# Study Questions: A 70-Residue Minibinder and a Transposase-Family Target

The target is a Rpn family recombination-promoting nuclease/putative transposase from Thermosynechococcaceae.

Target sequence: MRRDSIFYQLFQQFPTCLFELLPTAPPQAPDYRFESITVKETAFQIDGVFLPPENTTLGIVYFCEVQFQKDEQFYERFFSEIFIYLYRFRHTLANWQAVVIYPNHQTEQSNCTLYESLLNSPQIHRIYLDELAQDETTSLPVQLIQLTVIQPPMAKELAQSIVRRARVEPLPTQQAIQHIPR

Starting binder, the first current lead: MRYRLRLFDKNGNVLVDVDMDESGFNMEFFAVTFKAVLETERTGRAVIEITVRDDDGNETTSYIGSDDDQ

Backbone model:
Amino acid sequence: MRRDSIFYQLFQQFPTCLFELLPTAPPQAPDYRFESITVKETAFQIDGVFLPPENTTLGIVYFCEVQFQKDEQFYERFFSEIFIYLYRFRHTLANWQAVVIYPNHQTEQSNCTLYESLLNSPQIHRIYLDELAQDETTSLPVQLIQLTVIQPPMAKELAQSIVRRARVEPLPTQQAIQHIPR
Amino acid sequence: MRYRLRLFDKNGNVLVDVDMDESGFNMEFFAVTFKAVLETERTGRAVIEITVRDDDGNETTSYIGSDDDQ
């Protein structure tokens, strides 16, 4: 995910919101850090990595990508980045998970034959935002994400609710931002 | 159909001013609303202006986060 993208900015502000999109989350989800990782030997950078708490020995890393435009070479890039990371840092990890966020099924790469077994793995989570349920327990960051796929007549009503919530609810990220170095 | 989104701070300064077609509306509206949330947390108030222009040139304008949206 690009560092100047709105989703990158969202996960910087609300790092735990990724886990609210998953059917289950790690018990330490509130302590996960959203970071960019540089891998110099391969001359590439991995953005959108969710790391366990800093003092964790053998934790679980989550890789995340957001795809709002169809990319027919996405899984080639995505799995390349994951496996290079695992090659370099495997001794620090107990396991890994991967998350891909799509607005709908039409934005997914058309030919997935090479990746079928990986994509059917319990370690790979494909989220289609147009299929997410909305209810009163939905967090403010997840409501923001839902604006990307909601029909325009309902979008104004949802955004009005979001702005009203922002006036009265403390945001969890204000506490996390206070501890982040400049 | 065309959309214009503006974001105002509590003093009426324009923080965002973007124009898009129907296919771009949802992503831009997400972005503007996120910035409105951050501004509301920072200062207590932000206002989103939505202007819709149909193919006949008719415009309608609505507001989110203003005193009049009560």

Every structure here is a computed model, and every verdict on binding comes from a predicted interface score, not from a measurement.

## Helix 1 and the Loops Beyond It

Q: Binder residue T33 sits in helix 1 and A46 in a loop. What happens when T33K and A46F are made together?

A: The variant ranks much worse than the current lead, which stays as it was. In the lead, T33 nestles against target residues L144, L147 and A159, while A46 only grazes V163. The model can't place the changed binder with confidence, so its new contacts can't be read. A likely reason is that lysine brings a charge to a largely greasy pocket, but the two changes are not separated.

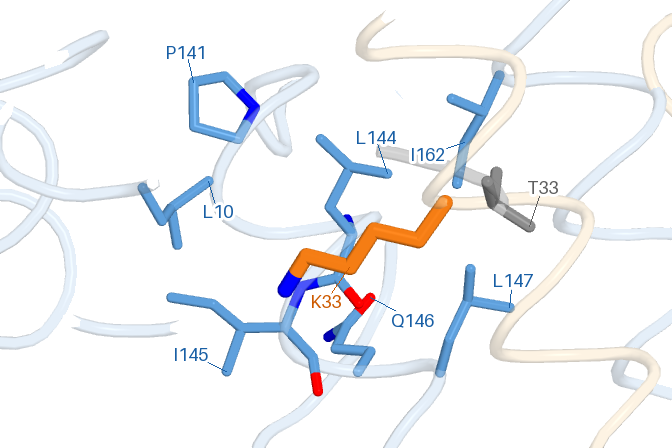
Close-up of T33K, with the variant laid onto the earlier design's pose, the old side chain gray, the new one orange and target residues such as L144, L147 and I162 blue. Here and below, any dashes link polar atoms that lie close in one sampled model; some don't hold up in repeat predictions, and the text doesn't count them.

Q: D69 lies in the loop near the binder's C-terminus. How does D69Q fare?

A: It ranks about level with the current lead, so D69 is kept. The aspartate makes only marginal contact with the target's Q160 and R164, whereas Q69 rests against R164. Elsewhere, the backbone hydrogen bond from the binder's G65 to the target's R167 disappears. The new contact may offset that loss and the loss of a negative charge near arginine.

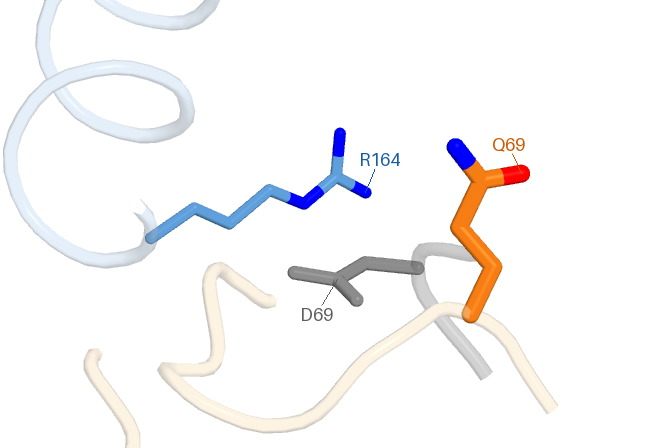
Close-up of D69Q, with the old binder laid onto the new pose and the target's R164 drawn.

Q: M27 and E41 are both on helix 1, well apart. What does the pair M27V and E41R do?

A: There is no clear shift in rank, and the lead is unchanged. M27 touches the target's F68 and T148; the shorter V27 loses T148 and hardly reaches F68. At the other site, R41 keeps the contact that E41 has with L171. The G65 hydrogen bond to R167 is lost again. The contacts alone would suggest a small penalty, so they don't fully explain the tie.

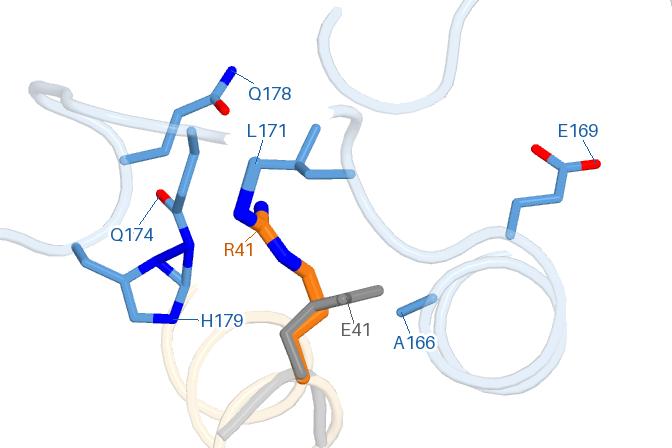
Close-up of E41R, with target residues including A166, E169 and L171 drawn.

## The Face of Helix 1

Q: V37 is on helix 1. Does the larger V37L improve on it?

A: No, V37L is inferior by the score, and V37 remains. Yet it gains contacts: V37 meets the target's L140, L144, A166 and L171, and L37 keeps all four while adding F14 and I162. T33 also picks up I162, though F30 lets go of I145. The extra bulk probably costs more in fit than it earns in contact.

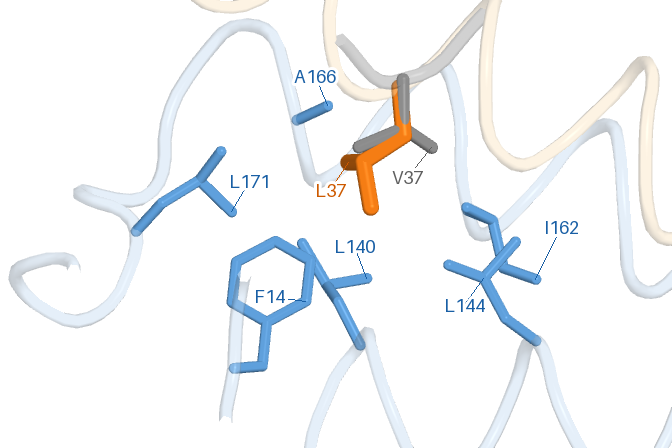
Close-up of V37L, with target residues including F14, L140, L144 and I162 drawn.

Q: F30 is an aromatic residue on helix 1. What follows from F30L?

A: The change is predicted to weaken binding, and the lead keeps F30. The phenylalanine covers the target's L144, I145 and T148; L30 holds only L144 and T148. The binder's R45 also comes near the target's R167, placing two positive charges close together. The likeliest reading is that leucine, smaller and not aromatic, fills this site less well.

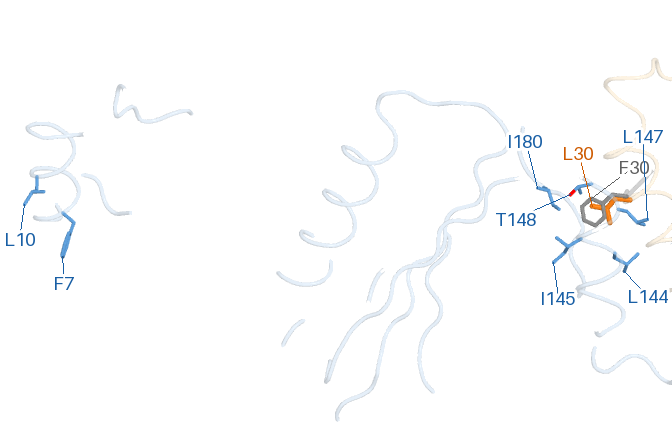
Close-up of F30L, with target residues including L144, I145 and T148 drawn.

Q: F29 and E41 both lie on helix 1. What is the result of F29R with E41K?

A: This variant underperforms badly in silico, and neither change is carried forward. F29 touches the target's L147, A155, K156 and A159, but R29 keeps only A155. K41, by contrast, gains: it retains L171, adds A166, and its side chain hydrogen-bonds to the backbone of A166 and E169. F25 loses P152, and N26 loses its hydrogen bond to the backbone of L147. Putting a charged residue where F29 was probably hurts, though the pair doesn't prove which change is to blame.

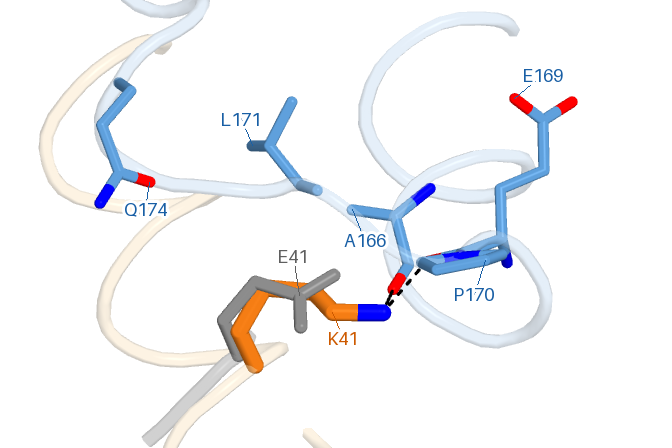
Close-up of E41K, with target residues including A166, E169 and L171 drawn.

Q: F29Y keeps the aromatic ring and adds a hydroxyl. Is that small step tolerated?

A: It is not: the variant ranks far below the current lead, which retains F29. The whole pose moves. Y29 still meets the target's K156 and A159 but no longer L147 or A155, and M27 loses T148 while T33 gains I162. Since this change was made alone, the drop belongs to it. The added polar group probably sits poorly at a site that suits plain phenylalanine.

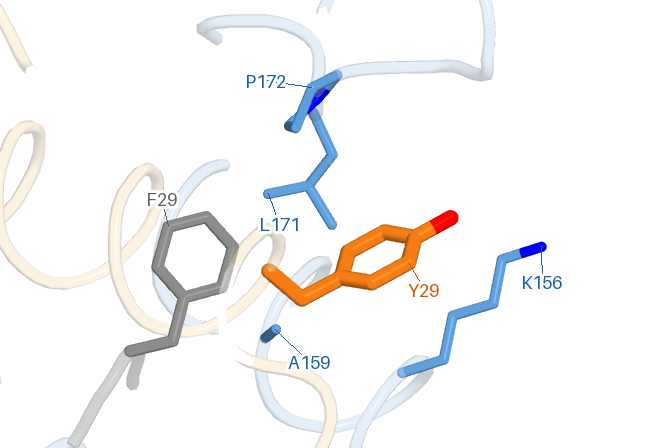
Close-up of F29Y, with the old binder laid onto the new pose and target residues including K156 and A159 drawn.

Q: Near opposite ends of helix 1, F25Y and T40V are made together. What is the verdict?

A: The score barely distinguishes this variant from the current lead, which stands. Y25 keeps F25's contact with the target's P152, and V40 keeps T40's contacts with A166 and R167. N26 gains a side-chain hydrogen bond to the backbone of T148. Both replacements are close in size to the originals, which may be why so little changes.

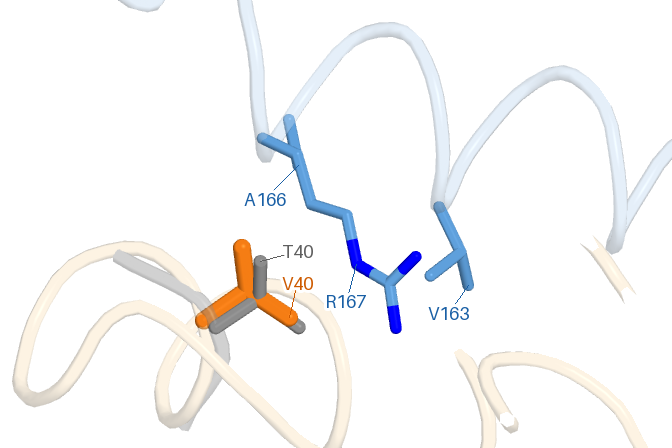
Close-up of T40V, with the target's V163, A166 and R167 drawn.

## Around the Target's V163

Q: Y3 is in strand 1 and A46 in a loop. What do Y3F and A46F do together?

A: They are predicted to diminish binding, so Y3 and A46 both stay. Y3 has only a faint contact with the target's P152, and F3 has no steady one. F46 does better on paper, settling against V163, which A46 only grazes. But I64 loses A159. One new greasy contact evidently doesn't make up for the rest, and the pair leaves open which change does the harm.

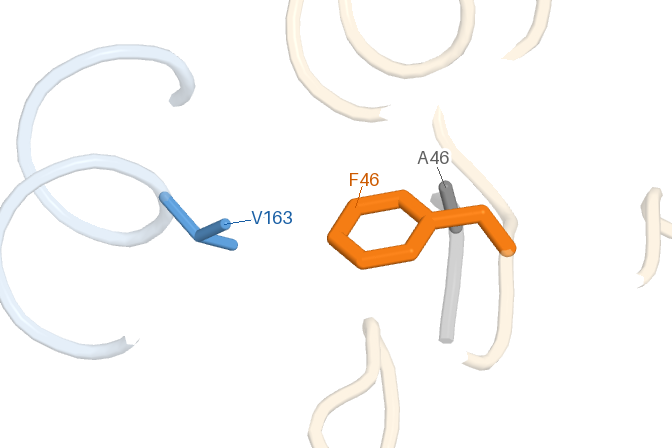
Close-up of A46F, with the target's V163 drawn.

Q: A36 is a small residue on helix 1. Can it become asparagine, A36N?

A: The variant ranks much worse, and the lead holds on to A36. The contacts say little about why: residue 36 only brushes the target's V163 before and after, and the one recorded loss is T40's contact with A166. Asparagine is larger and more polar than alanine, which may not suit this position.

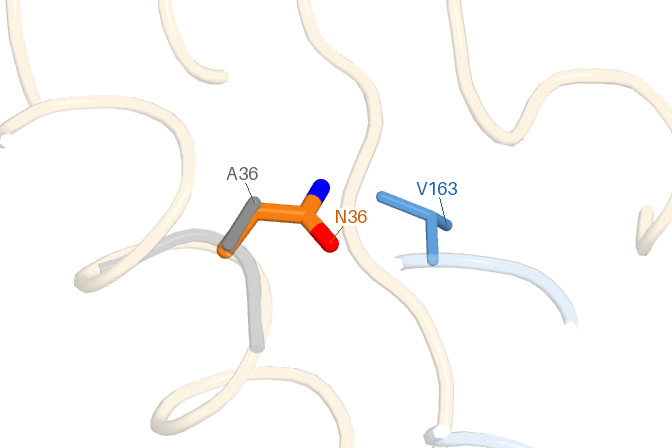
Close-up of A36N, with the target's V163 drawn.

## Helix 1 Beside L144

Q: Two neighbours on the helix face change at once, F30L and T33L. How does the variant compare?

A: It is far inferior by the score, and the lead is untouched. F30 covers the target's L144, I145 and T148, and T33 covers L144, L147 and A159; in the variant, neither leucine has a reliable position. F30L alone cost less than this, so T33L probably adds to the damage, perhaps because leucine is bulkier than threonine.

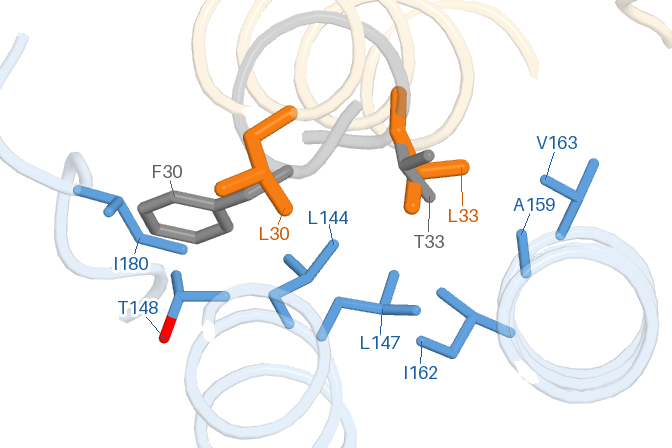
Close-up of F30L and T33L, with target residues including L144, L147, T148 and A159 drawn.

Q: What if F34I and E41V, both on helix 1, are combined?

A: The outcome is roughly even, and the current lead continues with F34 and E41. I34 still meets the target's L144, and V41 still meets L171. F30 drops I145 and T33 drops A159. The replacements remain greasy enough to hold the direct contacts, which may balance those losses.

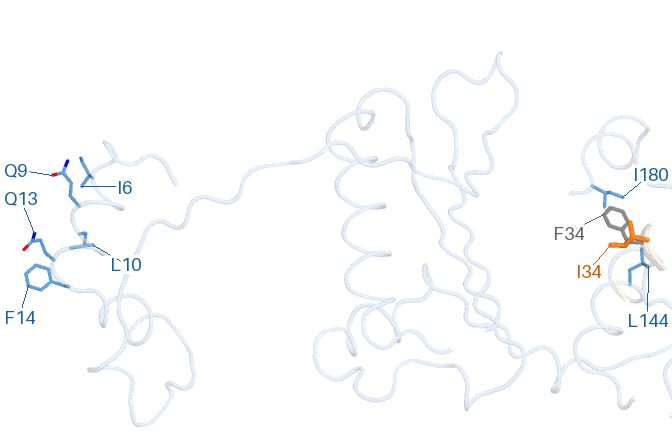
Close-up of F34I, with target residues including L10, F14 and L144 drawn.

## Strand 4 and Its Surroundings

Q: G65 is in strand 4, where its backbone hydrogen-bonds to the target's R167. What does G65Y do?

A: It outperforms the lead in silico and becomes the new current lead. The backbone of Y65 now hydrogen-bonds to Q160 instead of R167. Nearby, S62 gains contact with K156, S66 with V163, and D67 with R167, a pairing of opposite charges. No contact is recorded for the tyrosine side chain itself, so the benefit seems to come through how this stretch settles on the target.

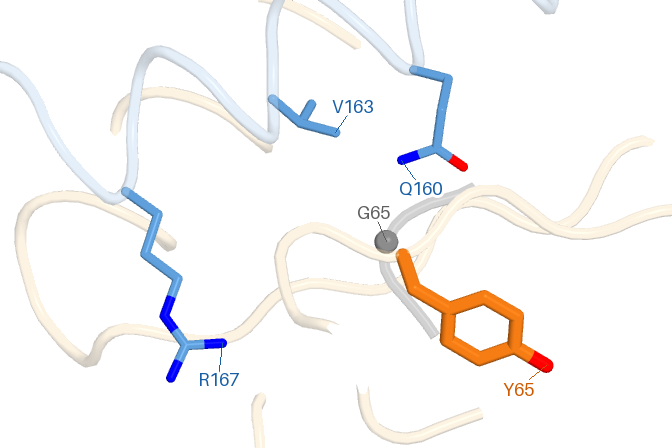
Close-up of G65Y, with the target's Q160, V163 and R167 drawn.

Q: On either side of Y65, I64P and S66P bring in two prolines. What happens?

A: The variant ranks much worse than the new lead, which keeps I64 and S66. There, I64 touches the target's K156, A159 and Q160, and S66 touches V163. With the prolines, the model gives no trustworthy placement. Proline is rigid and generally fits poorly within a strand, a plausible cause, though the two changes can't be told apart.

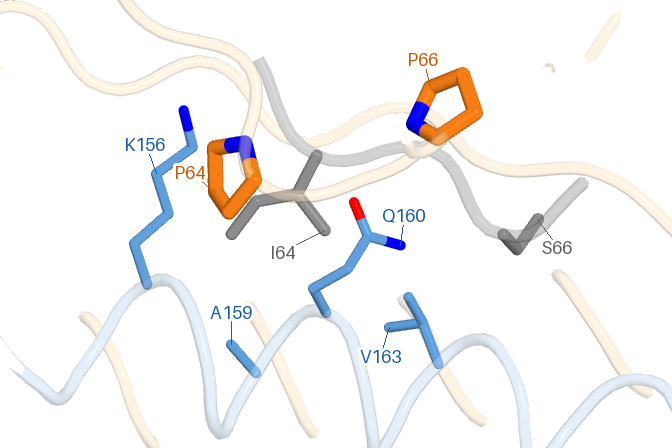
Close-up of I64P and S66P, with the variant laid onto the earlier design's pose and the target's K156, A159, Q160 and V163 drawn.

Q: Would glutamine serve at two sites, A36Q on helix 1 and Y65Q on strand 4?

A: Binding is predicted to weaken greatly, and A36 and Y65 are retained. In the lead, A36 skims the target's V163, and the backbone of Y65 bonds to Q160. The variant's pose is too uncertain to show what replaces them. A36N also did badly, so a larger polar residue at 36 is a reasonable suspect, but Y65Q isn't cleared.

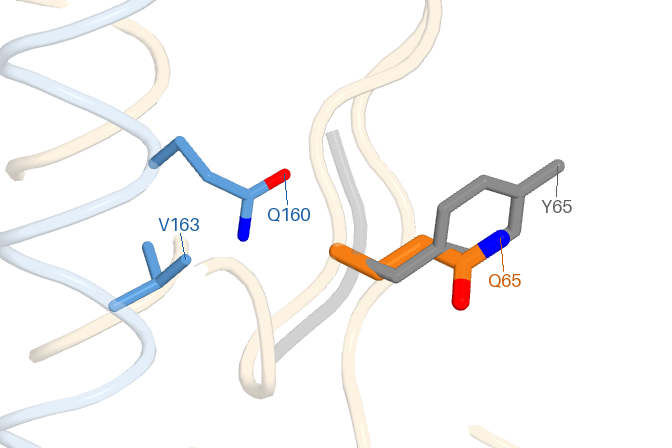
Close-up of Y65Q, with the variant laid onto the earlier design's pose and the target's Q160 and V163 drawn.

## The Far End of Helix 1 and the C-Terminal Loop

Q: E41Q changes helix 1, and D68P changes the loop after strand 4. How does this pair score?

A: It is predicted to boost binding, and both changes pass into the current lead. E41 touches only the target's L171; Q41 also meets A166, and its side chain hydrogen-bonds to the backbone of E169. D68 barely meets R167, while P68 rests on R164. The backbone of Y65 adds a hydrogen bond to R164. Removing a negative charge near E169 may help, but credit can't be divided between the two changes.

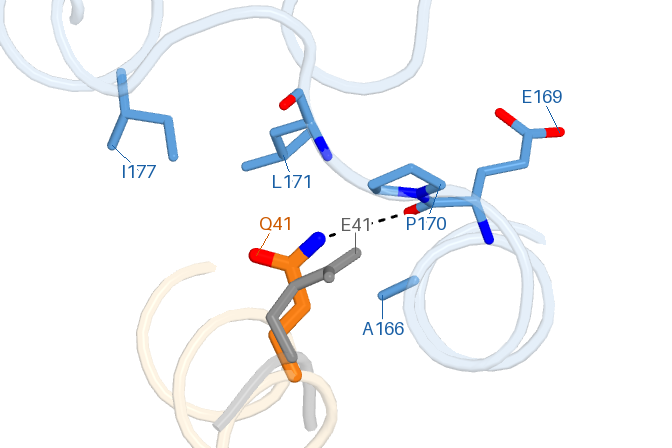
Close-up of E41Q, with target residues including A166, E169 and L171 drawn.

Q: F34I returns, this time with V37W. What is the effect?

A: The variant is much inferior by the score, and the lead keeps F34 and V37. V37 contacts the target's L140, L144 and A166, and F34 contacts L144; neither replacement has a dependable position. F34I was tolerated beside E41V, so the very large tryptophan is the likelier problem, in line with the poorer rank of V37L.

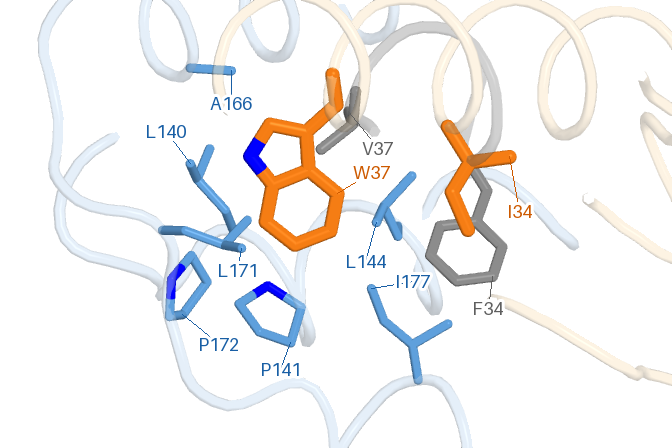
Close-up of V37W and F34I, with target residues including L140, L144, A166 and L171 drawn.

## The Assembled Interface

The overall best design carries G65Y, E41Q and D68P, and it ranks better than the starting binder. Its interface is modelled with confidence, including a salt bridge from D67 to the target's R167.

Best design: MRYRLRLFDKNGNVLVDVDMDESGFNMEFFAVTFKAVLETQRTGRAVIEITVRDDDGNETTSYIYSDPDQ

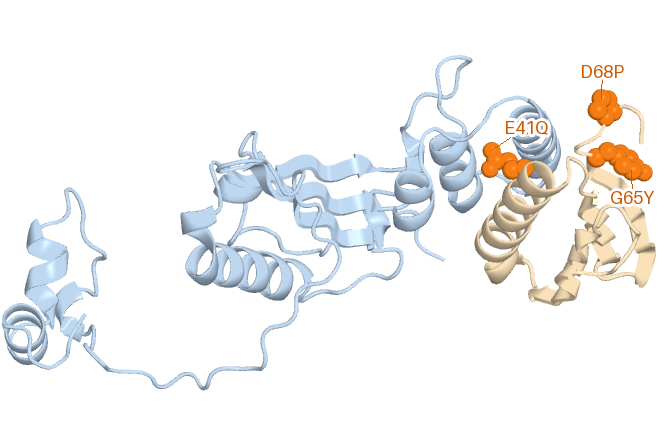
The whole final complex, with the target pale blue, the binder pale orange and the side chains that differ from the start shown as orange spheres.

## What This Target Wants from a Binder

The predictions favor a greasy helix laid against the target's L140, L144, L147 and A159. Positions 29 and 30 call for phenylalanine: tyrosine at 29 and leucine at 30 each rank worse on their own. Position 37 favors compact valine, since leucine alone ranks worse and tryptophan appears in a much poorer pair. Threonine at 33 looks well sized, although its larger replacements were never tested alone. Alanine at 36 should stay small, as asparagine alone ranks much worse.

Other helix positions seem more forgiving. Position 34 accepts isoleucine in one pair, and position 41 keeps touching L171 with every side chain tried. Glutamine at 41 belongs to the better-ranked pair, but its own share is unknown. N26 hydrogen-bonds to the target's backbone and was never changed, so keeping it is the cautious choice.

Strand 4 and the loop after it meet the target's K156, Q160, R164 and R167. Tyrosine at 65 is the one change shown to help by itself. Acidic D67 suits R167, and proline at 68 is promising but not isolated. The predictions advise against polar groups at 29, extra bulk at 37 and, more tentatively, prolines at 64 and 66 or phenylalanine at 46. They also warn that more contacts don't guarantee a better rank, as V37L shows.